Design review of a minibinder against a Corynebacterium DUF6457 domain-containing protein

Target, the DUF6457 domain-containing protein (possibly one domain of it): MSGAQEGTGPGRKTAQSAKTLKPAKTAKIKAAPEEVAASTWLTTVTSTLDVDPQVLHATIKDVLDLTSIVAHEHSRPAAPVTAFLAGLAAGQRTSGGTHAEQIEAIQQHLAHLADLARGTR

Starting binder: SDDDDDDTAFLAFAVVALLAFFQLANGKISKETVKKLIKEGKDAAGTPDAEEAAKLIEKILDEIF

Predicted complex (target, then binder):
Amino acid sequence: MSGAQEGTGPGRKTAQSAKTLKPAKTAKIKAAPEEVAASTWLTTVTSTLDVDPQVLHATIKDVLDLTSIVAHEHSRPAAPVTAFLAGLAAGQRTSGGTHAEQIEAIQQHLAHLADLARGTR
Amino acid sequence: SDDDDDDTAFLAFAVVALLAFFQLANGKISKETVKKLIKEGKDAAGTPDAEEAAKLIEKILDEIF
């Protein structure tokens, strides 16, 4: 009697093994806030926009956190769209406010959108 | 590591989008300036995801302002 004990073939074994060997590390979309803030382009843009560096540095981590959450929970294109909406809403509220008021408004909207992004999964 | 440079540019694009619209809503910059910055940001990120985001942002910009 032939000893064909390999079964149907390697495809099934490979599929099962591939599931256990697949790392989930490719979804990291994050850079250190200091590295993003120090980029030449972003530095030039914030100066051109007349945004005080204190506002950028106080809020950039929250922007990056929101971007990562939205990209992971929904889609990568949705992340810059969500960031723009937060900025628009905060700007409509502050209407020429102090740096502290600007920071608080931006942080408030970023936190609300991050909670929303986590809750909708 | 060094192969994550695309993520840095994509994250910077998101930051620029927020700041540009914050200043636009405050009346400190023009719609044309925002369009320029969004285009520069998507070009710097250089990905289909950034291109899709830029299209949506520009569509909304034209509808609101």

All structures and outcomes described here came from prediction, and no affinity was measured.

The first candidate carried F21Y, Q23D and A25P in the binder's first helix, and predicted affinity fell sharply. Y21 lost the phenylalanine's contact with target F84, while D23 gave up hydrogen bonds to the backbone of target L49 and D50. P25 left target G91 and Q92. Proline disrupts helices and aspartate cannot normally donate a hydrogen bond, so there were several plausible causes.

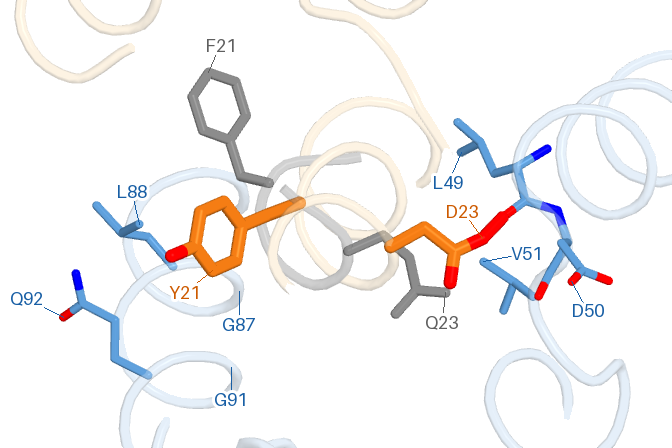
F21Y and Q23D near target L49, D50, V51 and L88, with old side chains in gray, new ones in orange and target residues in blue. The close-ups each come from a single predicted structure, whose polar contacts are dashed; the text goes by what most predictions agree on, which may be fewer bonds.

With F13E and A25L, computed binding went far down. E13 still lay against target P80, but put a charge where an aromatic ring had covered a nonpolar surface. L25 added target L88 to its contacts, yet neighboring binder N26 lost its hydrogen bond to target S95. Either mutation could have been responsible.

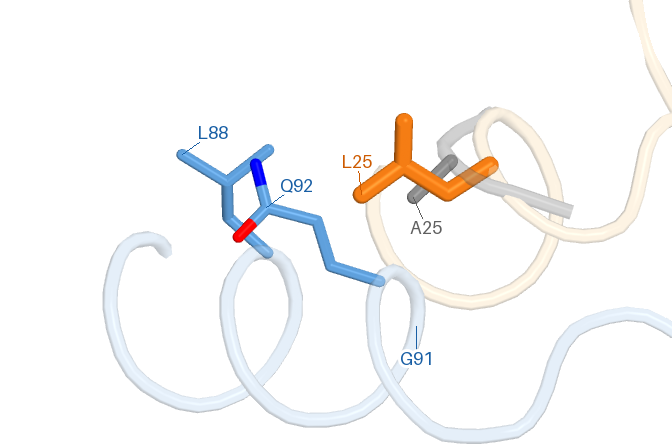
A25L beside target L88, G91 and Q92.

V15T alone was predicted to boost binding. In the first helix, threonine kept valine's contacts with target L42 and I60 and dropped V63. A turn away, binder L11 gained target P33, I60 and V63 while losing T67. Threonine has nearly valine's shape, so the benefit may have come from a small reseating of the helix. This candidate became the running best.

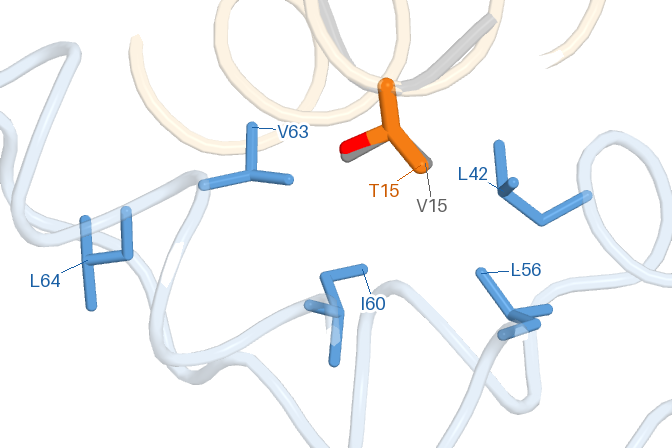
V15T among target L42, L56, I60, V63 and L64.

The pair L18K and I57M came out far behind in the prediction. Binder L18 had occupied a nonpolar patch formed by target A83, G87, I106 and L110. Lysine made a hydrogen bond to target T59 but lost G87 and L110, whereas M57, in the third helix, kept the isoleucine's partners. Burying a charge at position 18 was the likelier cost.

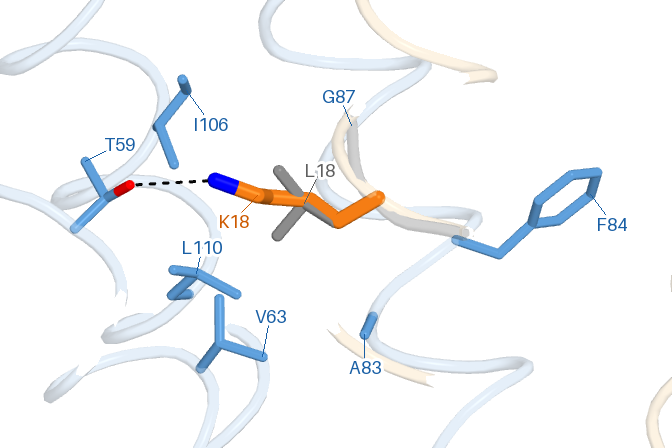
L18K with target T59, V63, A83, I106 and L110.

Combining F21Q, F22Y and A53E gave a much poorer predicted binder, with no reliable bound structure. Binder F21 had touched target F84 and L88, F22 had covered target G87, A90, G91, Q102 and I106, and A53 had sat against target P77 and P80. All three sites became more polar at once, and their effects could not be separated.

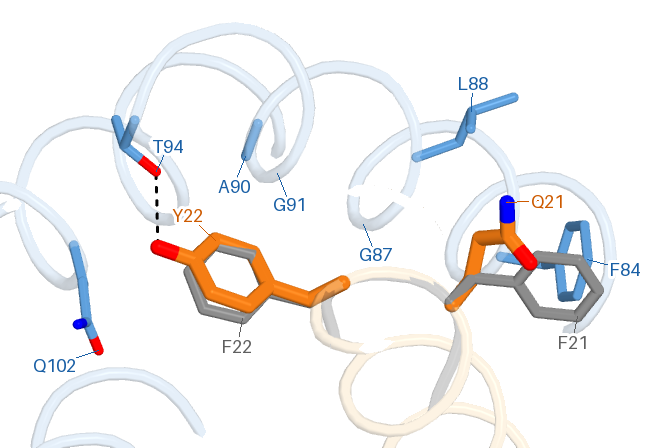
F22Y and F21Q near target F84, G87, L88, A90 and G91.

T8I, F21L and E40K together left predicted affinity about level, and the running best stood. I8 only grazed target V36, and K40, in the second helix, leaned on target W41. L21 preserved the contacts with target F84 and L88, suggesting that this position did not require an aromatic ring.

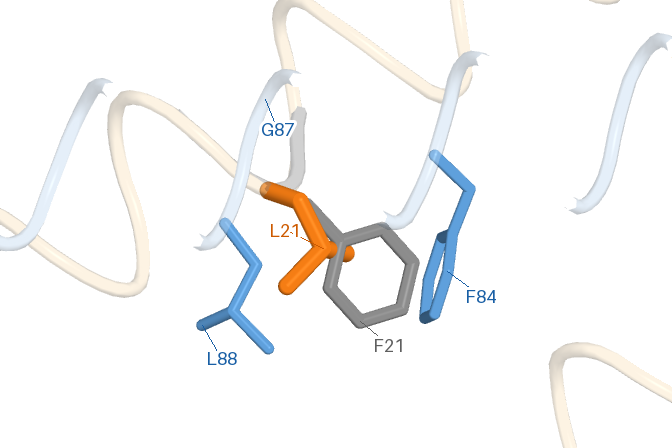
F21L next to target F84, G87 and L88.

Predicted affinity fell steeply with A12L and D49S. L12 reached target L42 as well as W41, but binder L11 lost target A31 and P33, perhaps because the added bulk displaced the first helix. In the third helix, S49 stayed beside target R76 and P77 but could not keep the aspartate's salt bridge to R76.

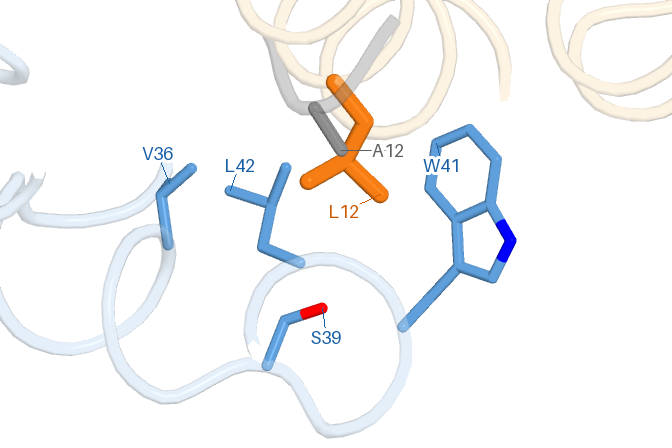
A12L near target V36, S39, W41 and L42.

A25G by itself was predicted to diminish binding. The alanine had fitted against target L88, G91 and Q92, which glycine hardly reached. Removing the methyl group probably cost both that close fit and some helix stability.

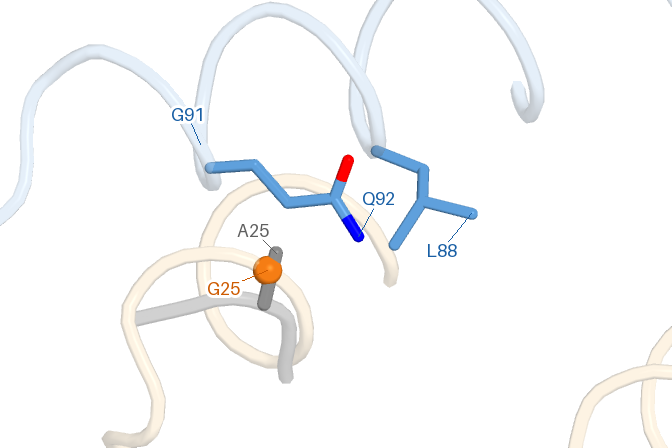
A25G opposite target L88, G91 and Q92.

Computed binding went up with F21R and L56F, and both entered the running best. R21 retained target F84 and L88 and added G87, plausibly by laying its long aliphatic stem along the surface. In the third helix, F56 met target V81 as leucine had, and binder L61 gained target F84. Neither mutation was tested alone, so the credit stayed with the pair.

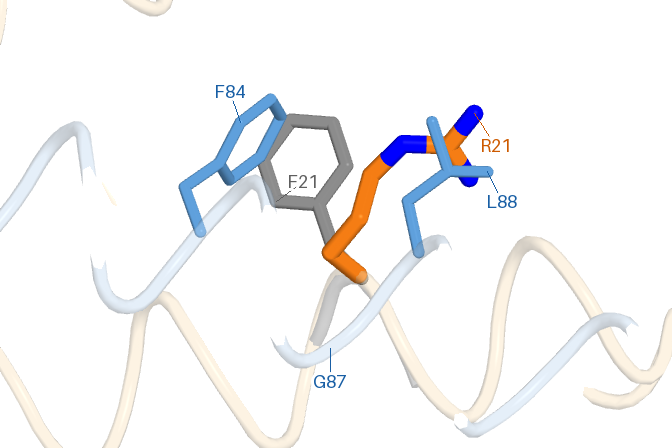
F21R alongside target F84, G87 and L88.

The single mutation L24F made a far poorer predicted binder, and no dependable complex emerged. L24, in the first helix, had made no consistent target contact, so lost contacts did not explain the result. The larger ring may have disturbed the binder's own packing.

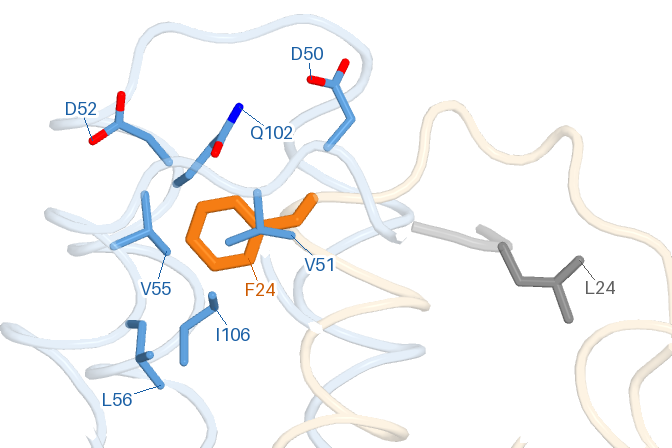
L24F, with the variant laid onto the earlier design's pose, and target D50, V51, D52, V55 and L56.

F13Y was predicted to diminish binding greatly, and it too gave no trustworthy bound structure. The phenylalanine had rested on target P80, and tyrosine added only a hydroxyl. That suggested a tight or nonpolar setting for the ring's tip.

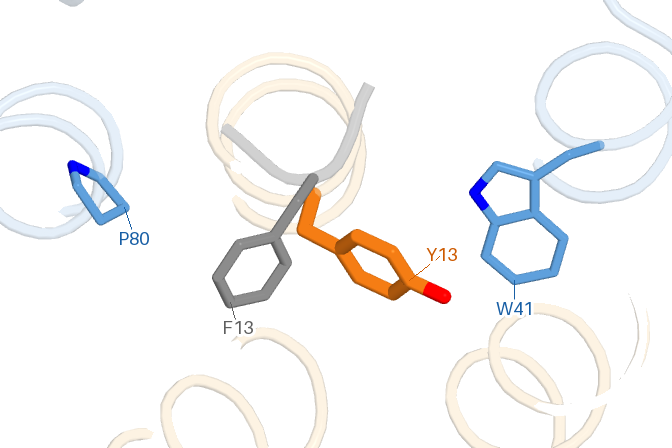
F13Y with target W41 and P80.

A candidate with L11K and D49A came out behind in the prediction. K11 held on to target V36 and L64 but lost A31 and V63, and A49 gave up the salt bridge to target R76. Binder D7 also lost its hydrogen bond to the backbone of target K30. Both nonpolar contact and charge pairing had been reduced, and either could have mattered.

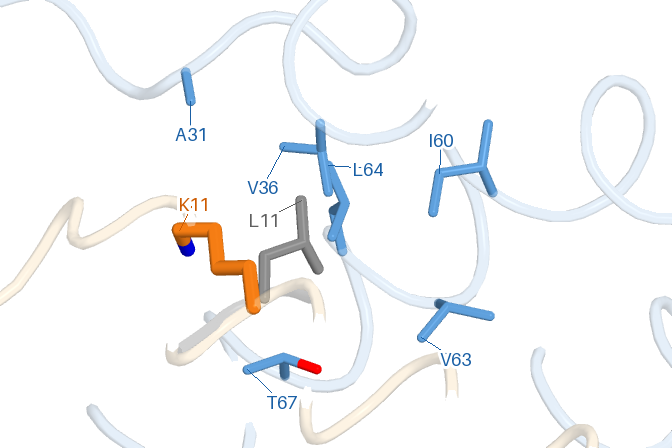
L11K among target A31, V36, V63 and L64.

For L37R with I57Y, computed binding went down a long way, and the binder could not be placed with confidence. Binder L37, in the second helix, had touched target V45 and L49, while I57 had touched target V81 and F84. Larger, more polar side chains probably suited one or both of these hydrophobic sites badly.

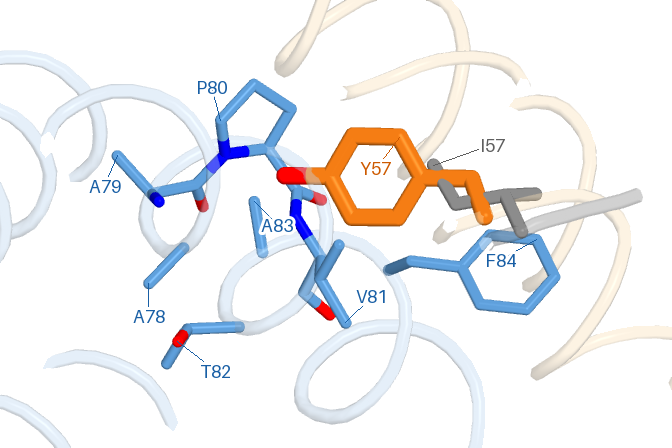
I57Y, with the variant laid onto the earlier design's pose, near target P80, V81 and F84.

Predicted affinity fell with A14S, L18F and F56Y. S14 added target T67 to its contact with P80, F18 spread onto target V63, A86 and A90, and Y56 stayed on target V81. Elsewhere, binder L11 lost target V63 and binder V16 lost target V45. Wider contact at the mutated sites may have come at the expense of fit along the first helix.

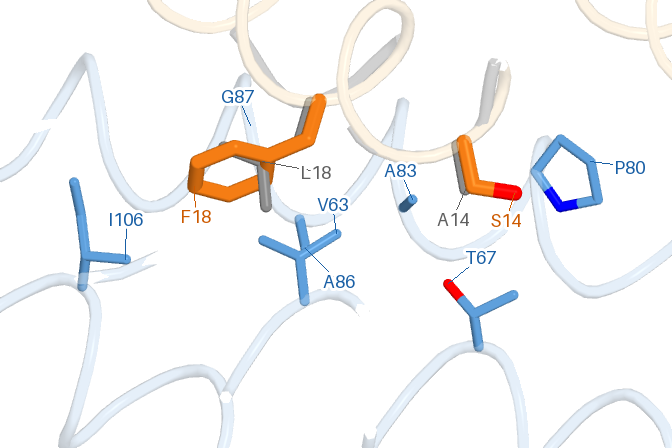
L18F and A14S with target V63, T67, P80, A83 and A86.

F13A with F56W gave a much poorer predicted binder. A13 scarcely reached target P80, while W56 remained on target V81. The binder shifted on the target, and its D7 lost target I29 and K30. Emptying the space filled by the ring at position 13 was a plausible cause, although the bulkier tryptophan could have contributed.

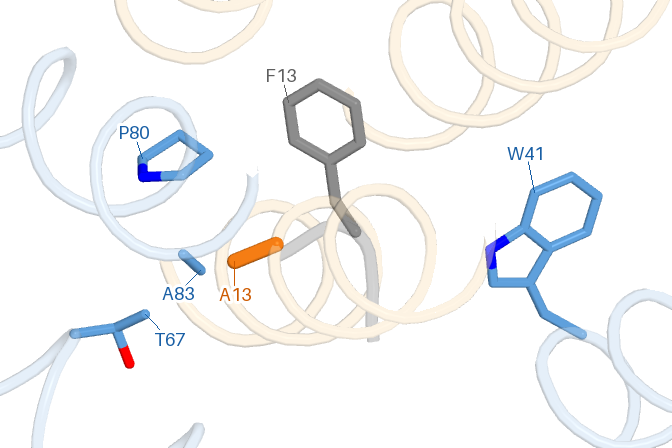
F13A near target W41, T67, P80 and A83.

D5A, N26Q and F65N came out ahead in the prediction, and all three joined the running best. At the end of the first helix, N26 had formed a hydrogen bond to the backbone of target S95, and the longer glutamine bonded to that of G91 instead. Binder A12 also gained target L42. Positions 5 and 65, near the binder's two ends, had no stable target contact before or after. The new bond was the most visible change, but its share of the gain was unknown.

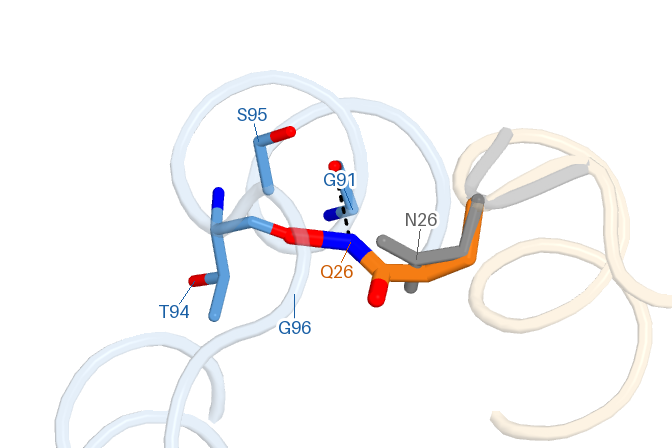
N26Q beside target G91, T94, S95 and G96.

Computed binding was essentially unchanged by F10L, L11K and V16T, which were not carried forward. L10 kept target R76 and P80 and exchanged A79 for T67. K11 lost most of the leucine's hydrophobic partners, touching only target L64 and T67. T16 kept target W41 and V45 and added a hydrogen bond to W41. New polar contacts, including one from binder D6 to target R76, may have offset the losses.

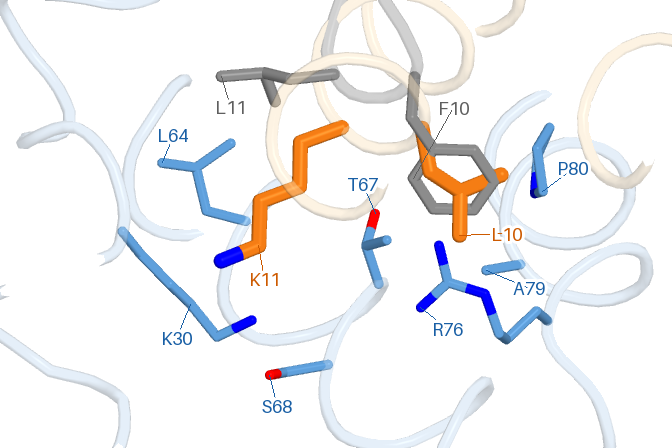
L11K and F10L with target L64, T67, R76, A79 and P80.

Together, A25G and D49A were predicted to diminish binding. G25 lost target L88 and only brushed G91, while A49 lacked the salt bridge to target R76. A25G had already been unfavorable alone, so the cost of removing the salt bridge remained uncertain.

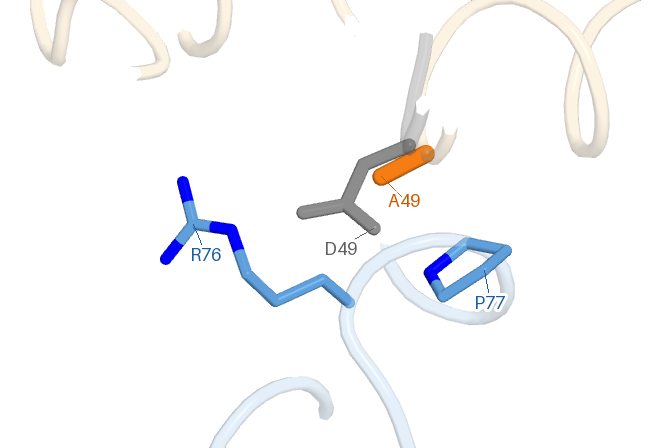
D49A next to target R76 and P77.

With F13H, R21E and L37R, predicted affinity fell heavily, and there was no credible bound structure. Binder F13 had rested on target P80, R21 on target F84, G87 and L88, and L37 on target V45 and L49. Each replacement brought polar atoms closer to a nonpolar surface, though none could be singled out.

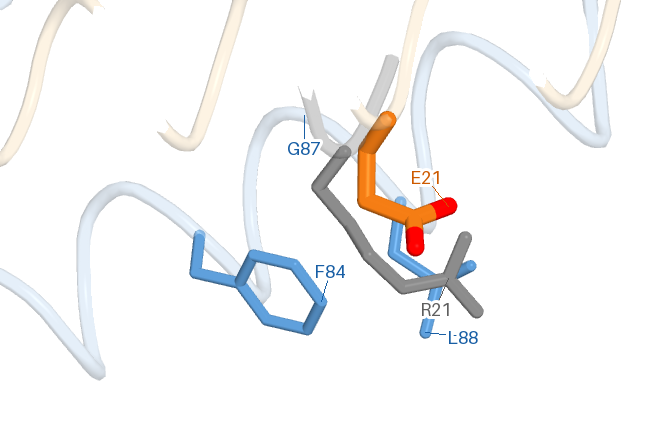
R21E by target F84, G87 and L88.

The best design overall carried D5A, V15T, F21R, N26Q, L56F and F65N. It was a far better predicted binder than the start, and its interface was modelled with confidence.

Final binder: SDDDADDTAFLAFATVALLARFQLAQGKISKETVKKLIKEGKDAAGTPDAEEAAKFIEKILDEIN

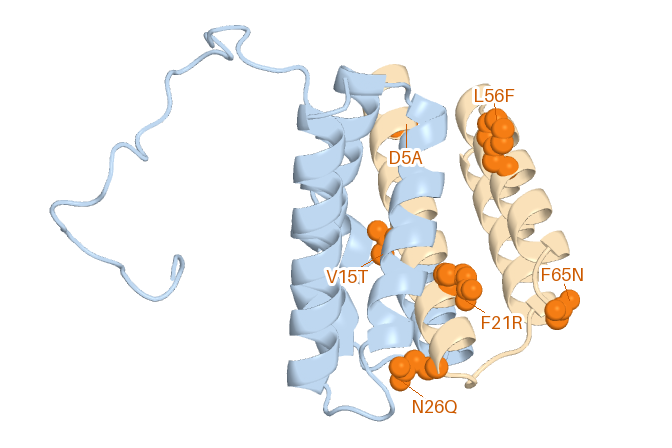
The whole final complex, with the target in pale blue, the binder in pale orange and side chains that differ from the start as orange spheres.

The predictions favored a largely hydrophobic interface carried by the binder's first helix. Phenylalanine suited position 13 over target P80, where every candidate with a replacement fell far behind. Leucine at 18 fitted target A83, I106 and L110, phenylalanine at 22 covered target G87 to G91, and alanine at 25 was preferred to glycine. Threonine improved on valine at 15, beside target L42 and I60. Position 21 accepted phenylalanine, leucine or arginine along target F84 and L88, with arginine and F56 favored as a pair. L11 made broad nonpolar contact, although lysine was tolerated there in one combination. From the other helices, binder L37 met target V45 and L49, and binder F56 and I57 met target V81.

Around this core, the favored design kept backbone hydrogen bonds from binder D7, Q23 and Q26, and salt bridges from binder D7 and D49 to target R76. The clearest changes to avoid, according to the predictions, were tyrosine at 13, phenylalanine at 24 and glycine at 25. Evidence from combined mutations also argued, less firmly, against charge at 18 or 37, extra bulk at 12, proline at 25 and loss of the aspartate at 49.